# Editing a minibinder against an Algoriphagus MoaF-like protein

The target is a MoaF-like domain-containing protein from Algoriphagus.

Target sequence: MKYFASLLVLASIILAGCSDSESVTYIGKTLEYQYGESIYHVTFDSDSEMHWEAVAGDETGAKEFETYKAEWIDSQKLFITWGEANGIGVSQILDFENGIVYNHLLRDRDVSIGMGEIRFLD

Starting binder sequence: NELEEKKRKSKEKLEETKQRLLKEIRENKPSTEEEKEEMVQEAIGLMKRDAKFLKEDFGEEAKEEAKEYLEKVKEEFKEAVNQ

Here is the predicted structure of the unmutated complex.
Amino acid sequence: MKYFASLLVLASIILAGCSDSESVTYIGKTLEYQYGESIYHVTFDSDSEMHWEAVAGDETGAKEFETYKAEWIDSQKLFITWGEANGIGVSQILDFENGIVYNHLLRDRDVSIGMGEIRFLD
Amino acid sequence: NELEEKKRKSKEKLEETKQRLLKEIRENKPSTEEEKEEMVQEAIGLMKRDAKFLKEDFGEEAKEEAKEYLEKVKEEFKEAVNQ
């Protein structure tokens, strides 16, 4: 059992060592999203947990911890998605190359889309 | 009609969110004035996030109604943190 877990860790290390390492490092960092007057800070606590806070704009004060899923589109564009307690589904493309977020909100059959700017705070 | 039913359901969802947040306030009672202010601000921010779909889908009259409703909800949250 333990040496099989160790083998899986080694395989992960080998794959990381063989892969193109051009992908942006976002885990452990905070990303600022700006949609006009609305500003959010999003901290990626791990590859599956994050938290966000609205720090400016109409929703100021809103904050929550989320379980998210992510998939690289390419080395500079990350697709992320999560579901919120109010039943809002969030899907975003983070374009780190151009500093752009493409945002999609879904609740039931109601859709809201937007586009904003992103930058790392740290 | 279909539009009026969608508006009614959206208002019901907004009321459900309010009741959930009131329950959370009652269950996680803040002890300091700073914590009370933060909890109210967080709760109303989440309400405004939920109200976005009502404002976007149903025009200016619904937008104004939502604004007035949210002002009343904020007062309910303020009262709840002091109970």
């Amino acid at each position: 059992m333990k040496y099989f877990a160790s083998l899986l860790v080694l395989a992960s290390i080998i794959l990381a060592g063989c892969s193109d390492s051009e992908s942006v490092t976002y885990i452990g960092k905070t990303l600022e999203y700006q949609y006009g007057e609305s500003i959010y800070h999003v901290t990626f606590d791990s590859d599956s947990e994050m938290h966000w806070e609205a720090v400016a704009g109409d929703e100021t004060g809103a904050k929550e911890f989320e379980t998210y899923k992510a998939e690289w589109i390419d080395s500079q564009k990350l697709f992320i998605t999560w579901g919120e307690a109010n039943g809002i589904g969030v899907s975003q493309i983070l374009d780190f190359e151009n500093g752009i977020v493409y945002n999609h909100l879904l609740r039931d059959r109601d859709v809201s889309i937007g586009m904003g700017e992103i930058r790392f705070l740290d | 009609n279909e539009l009026e039913e969608k508006k009614r359901k959206s208002k019901e969802k907004l009321e459900e969110t309010k009741q959930r947040l009131l329950k959370e306030i009652r269950e996680n009672k803040p002890s300091t004035e700073e914590e009370k202010e933060e909890m109210v601000q967080e709760a109303i921010g989440l309400m405004k996030r939920d109200a976005k779909f009502l404002k976007e889908d149903f025009g200016e009259e619904a937008k104004e109604e939502a604004k007035e409703y949210l002002e009343k909800v904020k007062e309910e949250f303020k009262e709840a943190v002091n109970q």

Every structure and effect described here comes from computer prediction rather than measurement.

## The charged middle of helix 2

If we swap Arg49Met into the starting binder, our first baseline, does its predicted hold on the target change? Yes, it loosens greatly. Arg49, on the binder's second helix, lies against the target's Trp52 and forms salt bridges with its Glu59 and Glu84. Methionine is also long but has no charge to offer those acids, which may be why the mutant has no reliable placement on the target.

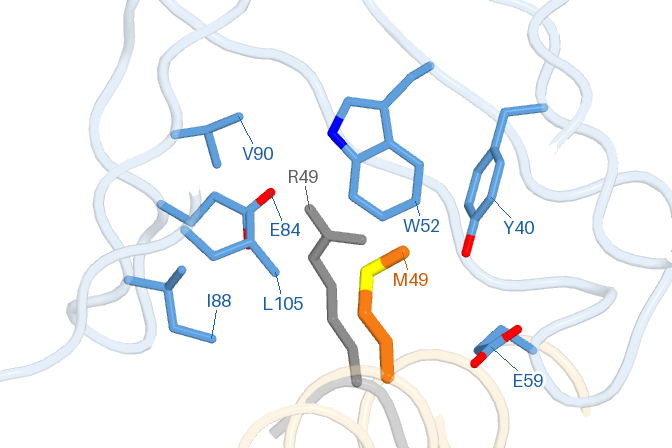
Arg49Met, with the old side chain in gray, the new one in orange, and target residues including Trp52, Glu59 and Glu84 in blue. Throughout, dashed lines are the polar contacts of just the one model drawn; the text goes by what most predictions agree on, which may be fewer bonds.

Is Asp50Tyr predicted to strengthen or weaken binding? It is predicted to weaken it sharply. The binder's Asp50 holds the target's Arg107 through a salt bridge and a backbone hydrogen bond. Tyrosine removes the charge and adds a ring that may be too bulky for the spot. No convincing complex emerges, and the baseline stands.

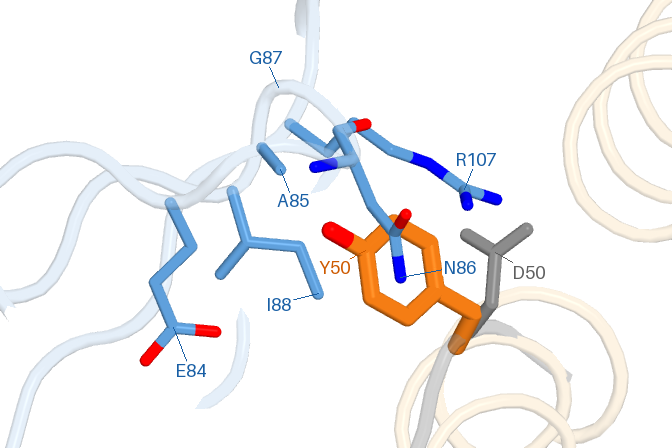
Asp50Tyr, overlaid on the earlier design's pose, near target Asn86, Ile88 and Arg107.

## Helices 1 and 2 around the target's Arg107 and Asp58

With Ser10His, would the binder be expected to hold on more firmly? Yes, more firmly. Ser10, on helix 1, only grazes the target's Asp110. Histidine rests against that residue and hydrogen-bonds to both it and target Arg107, so a longer polar side chain seems to span a gap that serine cannot. Binder Lys52 also settles against target Leu105, and this mutant becomes the baseline.

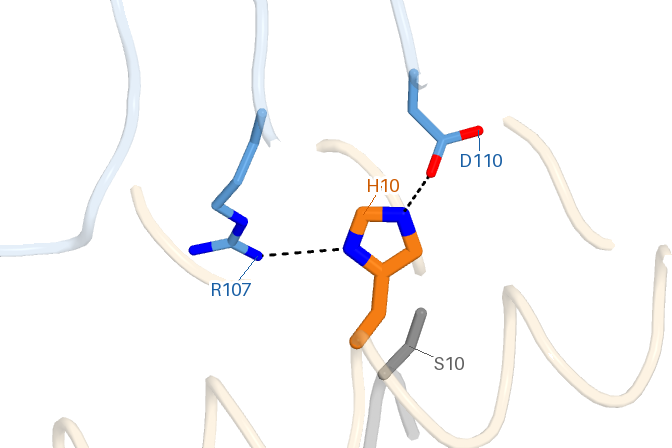
Ser10His beside target Arg107 and Asp110.

Does Lys55Tyr make any difference to the modelled grip? Yes, the binder loses much of it, and the edit is dropped. Lys55, on helix 2, pairs with Asp58 in a target loop, whereas neutral tyrosine finds no lasting partner. Contacts shift elsewhere too, with binder His10 losing its hydrogen bond to target Arg107. The salt bridge may help seat the whole binder.

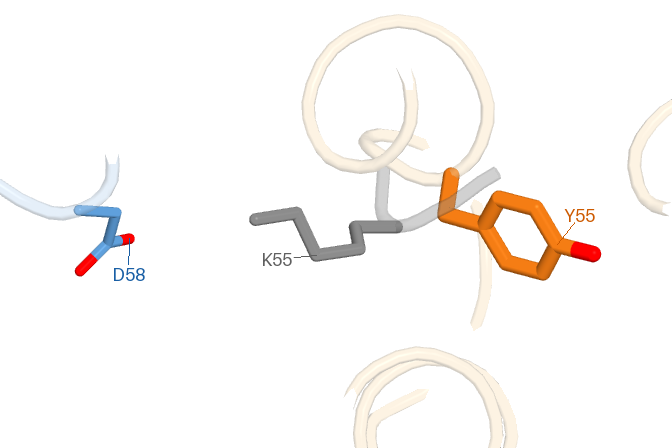
Lys55Tyr beside target Asp58.

Does predicted binding rise or fall with Asp50Ala? It falls steeply, so the baseline keeps its aspartate. Alanine cannot make the salt bridge to target Arg107, and the mutant's position on the target becomes uncertain. Crowding is an unlikely cause with such a small side chain, which suggests that, in this sequence, the missing negative charge is costly.

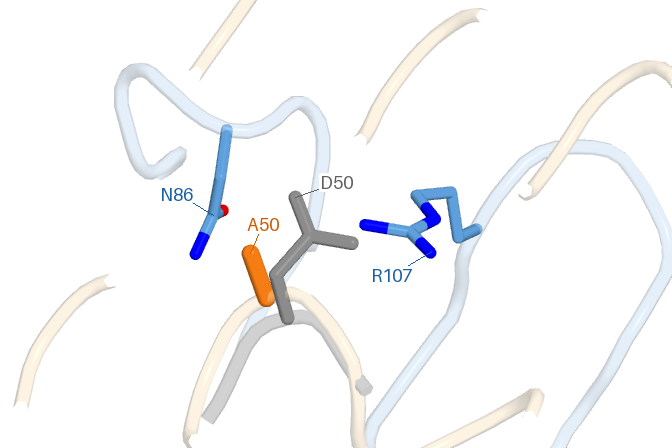
Asp50Ala with target Asn86 and Arg107.

## Across the face of both helices

Would His10Asn, Glu42Tyr, Lys55Leu and Lys63Glu together give a firmer predicted hold? No, a less firm one, and none is kept. Binder Asn10 hydrogen-bonds to target Asp110 but no longer reaches Arg107, and binder Leu55 gives up the salt bridge to target Asp58. Tyr42 leans on the target's Lys63 as glutamate did, while the binder's own position 63, on helix 3, makes no lasting contact either way. The lost polar contacts are plausible causes, but no single edit can be blamed.

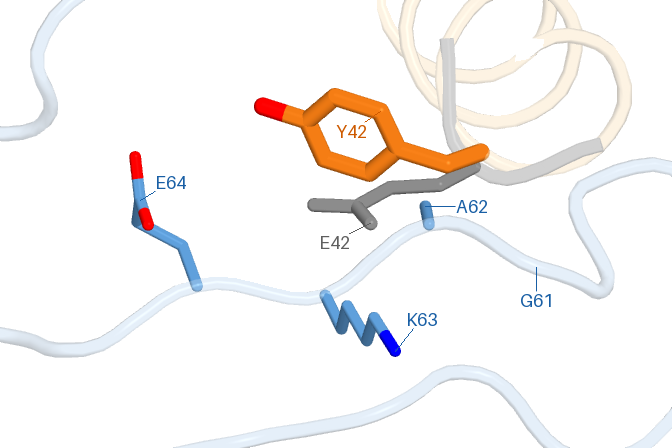
Glu42Tyr beside the target strand from Gly61 to Glu64.

If we combine Lys6Arg, Arg20Asp, Asp50Leu and Glu56Lys, does the computed hold change? Yes, it becomes far weaker, and the set is discarded. In the baseline, binder Lys6 and Asp50 form salt bridges with target Asp110 and Arg107, respectively. Binder Arg20 just brushes target Ala85 and Asn86, as binder Glu56 does target Ser112. The mutant reverses two charges and removes the acid at position 50, but without a trustworthy complex its contacts cannot explain the loss.

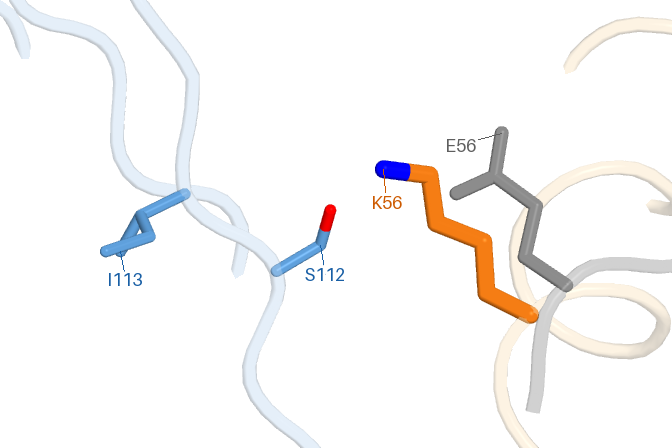
Glu56Lys, overlaid on the earlier design's pose, near target Ser112 and Ile113.

Is Glu42Arg expected to tighten or loosen binding? It is expected to tighten it, and it joins the baseline. The binder's Glu42 simply rests against target Lys63. Arginine keeps that contact, hydrogen-bonds to the same residue's backbone and forms a salt bridge with the neighboring Glu64. A long, positive hydrogen-bond donor appears well suited to this strand. Nearby, binder Glu38 pairs with target Lys63, and binder Leu46 meets target Trp52.

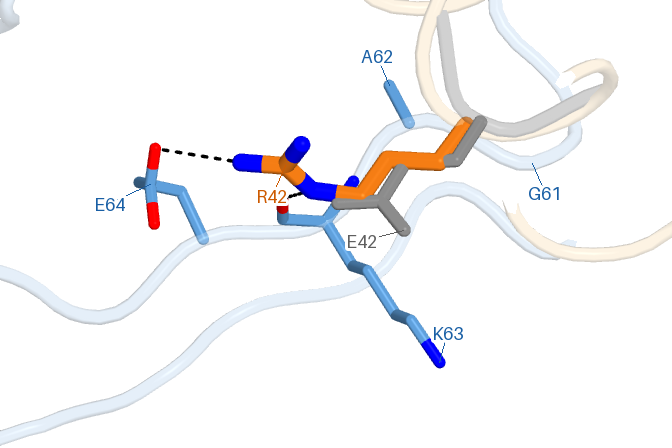
Glu42Arg with target Gly61, Ala62, Lys63 and Glu64.

Would the modelled binder hold more firmly with Lys6Arg, Lys13Glu, Gln41Leu and Asp50Ala? Yes, and all four edits carry forward. On helix 1, Arg6 preserves the salt bridge to target Asp110, and Glu13 lies against target Arg107 as lysine did. On helix 2, Leu41 sits on target Gly61, which glutamine only skimmed. Ala50 loses the salt bridge to target Arg107 but keeps the backbone hydrogen bond and nestles against target Asn86. Binder Glu2 and Arg20 also gain polar contacts with target Arg109 and Ala85, respectively.

Asp50Ala is very damaging alone, so its surroundings matter. Perhaps turning binder position 13 from positive to negative makes the other acid near target Arg107 dispensable, though no mutant isolates that effect.

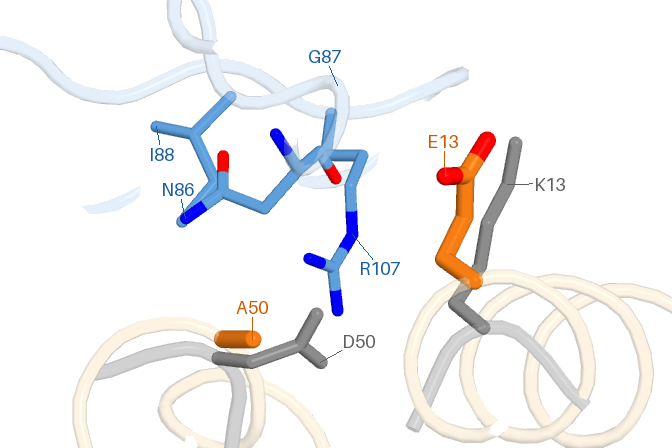
Asp50Ala and Lys13Glu with target Asn86, Gly87, Ile88 and Arg107.

## Around the target's Glu84 and Asn86

Does swapping in Thr17Ser alter the predicted hold? Yes, it weakens dramatically, and threonine stays. Thr17, on binder helix 1, makes only glancing contact with target Asn86, yet removing one methyl group leaves no dependable bound arrangement. The contacts do not explain so large an effect.

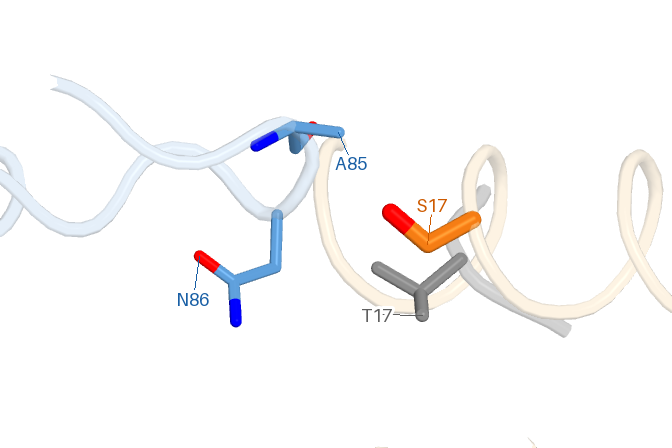
Thr17Ser, overlaid on the earlier design's pose, near target Ala85 and Asn86.

Are Glu2Lys, Arg49Met, Glu56Thr and Asp57Ile together predicted to strengthen or weaken binding? They are predicted to weaken it, so the baseline is unchanged. Binder Met49 fits against target Tyr40, Trp52 and Glu59, but arginine's salt bridges to target Glu59 and Glu84 are gone. Binder Lys2 loses the pairing with target Arg109, Thr56 has no stable partner, and Ile57 hardly reaches target Val111. The result agrees with a need for charge at position 49, although the other edits may contribute.

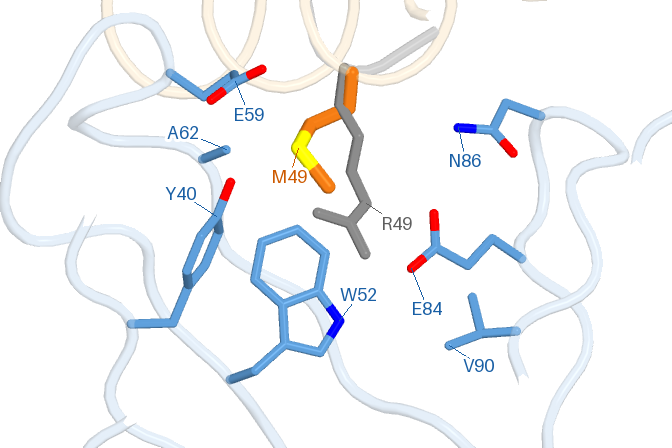
Arg49Met among target residues including Tyr40, Trp52, Glu59 and Glu84.

Would Ala50Gln give a firmer computed grip? No, a looser one, and alanine remains. Glutamine touches target Asn86 and Arg107 but lacks alanine's backbone hydrogen bond to the latter. Although binder Glu13 gains a salt bridge to that arginine, binder His10 and Arg20 lose their hydrogen bonds to target Arg107 and Ala85. The larger side chain may nudge this region out of alignment, which also fits the poor results with tyrosine and the leucine-containing set.

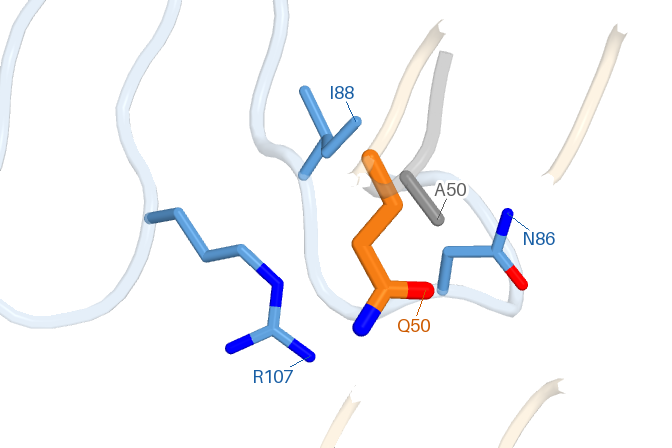
Ala50Gln with target Asn86, Ile88 and Arg107.

## Beside the target's Arg109 and Asp110

If we try Glu2Gln, does the modelled binder hold on any differently? Not really, and the baseline stays. Glu2, near the start of helix 1, forms a salt bridge with target Arg109, which glutamine only brushes. That pairing seems to add little, as is common for salt bridges exposed to water.

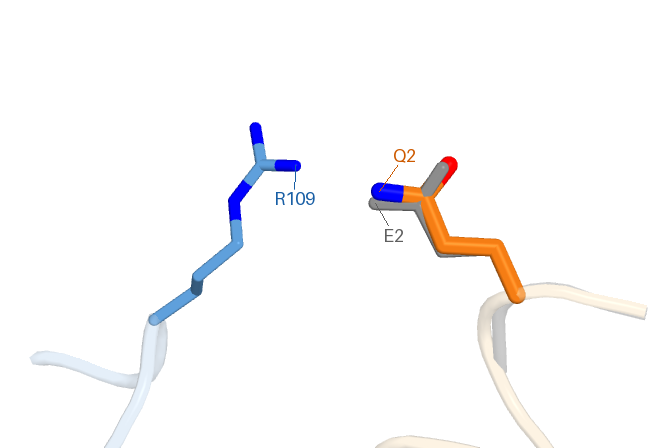
Glu2Gln beside target Arg109.

Does Glu2Asp strengthen or weaken predicted binding? Neither, it stays about the same, and the edit is not adopted. The shorter acid still pairs with target Arg109, while binder Arg6 now sits near that same positive charge. Position 2 appears to tolerate a shorter side chain as well as a neutral one.

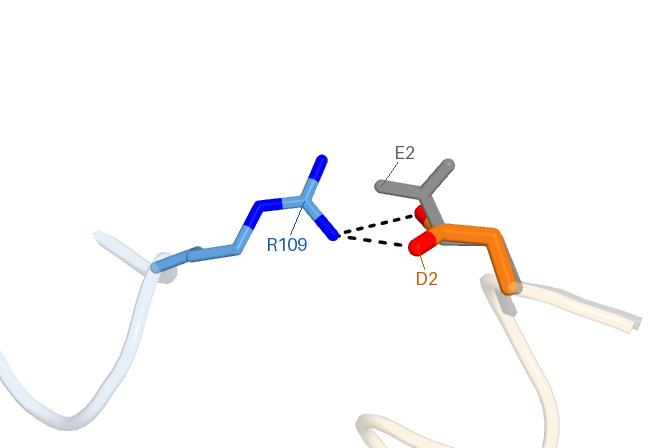
Glu2Asp beside target Arg109.

With His10Asn alone, would the binder be expected to hold more firmly? No, about as firmly as before, so histidine is retained. Asparagine gives up the ring's snug fit against target Arg107 and Asp110, but here it hydrogen-bonds to both. Binder Phe53 and Phe58 also slip away from target Leu106 and Asp110, respectively. The hydrogen bonds probably matter more than the ring at this position.

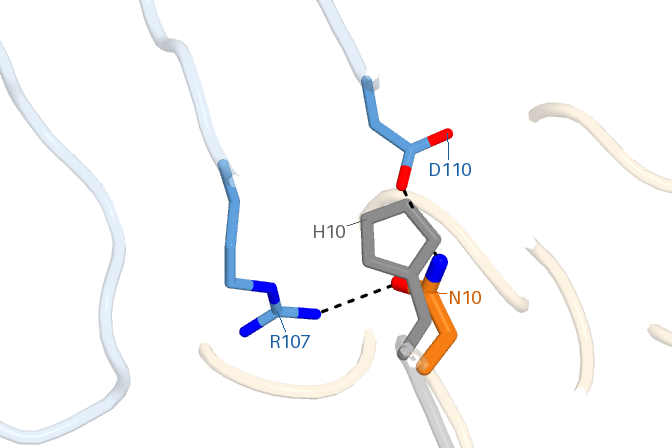
His10Asn with target Arg107 and Asp110.

Does Asp57Leu change the predicted hold? Not appreciably, and it is left out. Asp57, in a binder loop, sits near the similarly negative target Asp110. Leucine removes that mismatch and rests against the same residue, while target Ser112 gains a hydrogen bond from binder Glu56 and loses touch with binder Phe53. These changes may cancel, or the repulsion may be mild to begin with.

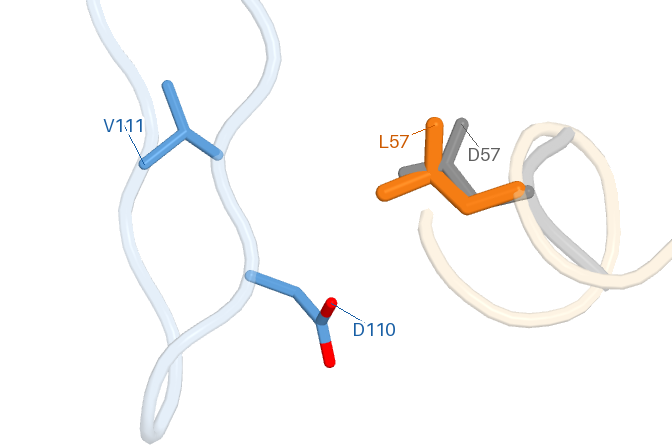
Asp57Leu with target Asp110 and Val111.

## The whole interface

The best design carries Lys6Arg, Ser10His, Lys13Glu, Gln41Leu, Glu42Arg and Asp50Ala. Its complex is modelled with confidence, and it is predicted to bind far better than the starting binder.

Final binder sequence: NELEERKRKHKEELEETKQRLLKEIRENKPSTEEEKEEMVLRAIGLMKRAAKFLKEDFGEEAKEEAKEYLEKVKEEFKEAVNQ

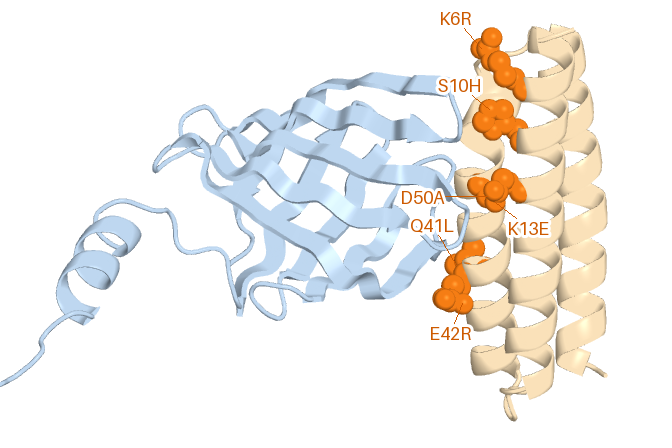
The final complex, with the target in pale blue, the binder in pale orange and the side chains that differ from the start as orange spheres.

The predictions favor a binder with positive side chains along helix 2: Arg42 for the target's Glu64 and Lys63 backbone, Arg49 for its Glu59 and Glu84, and Lys55 for its Asp58. Among these, binder Leu46 covers target Trp52 and Ala62, and binder Phe53 lies against target Ile88, Leu105 and their neighbors, though neither hydrophobic position is tested by an edit.

Around the target's Arg107 and Asp110, the predictions favor histidine or asparagine at binder position 10, hydrogen-bonding to both. Position 50 does best when compact, either as aspartate or as alanine accompanied by Arg6, Glu13 and Leu41. Binder positions 2 and 57 are more forgiving. The edits to avoid are those that remove the positive charge at 49 or 55, add bulk at 50, introduce Ala50 on its own, or trim Thr17 to serine.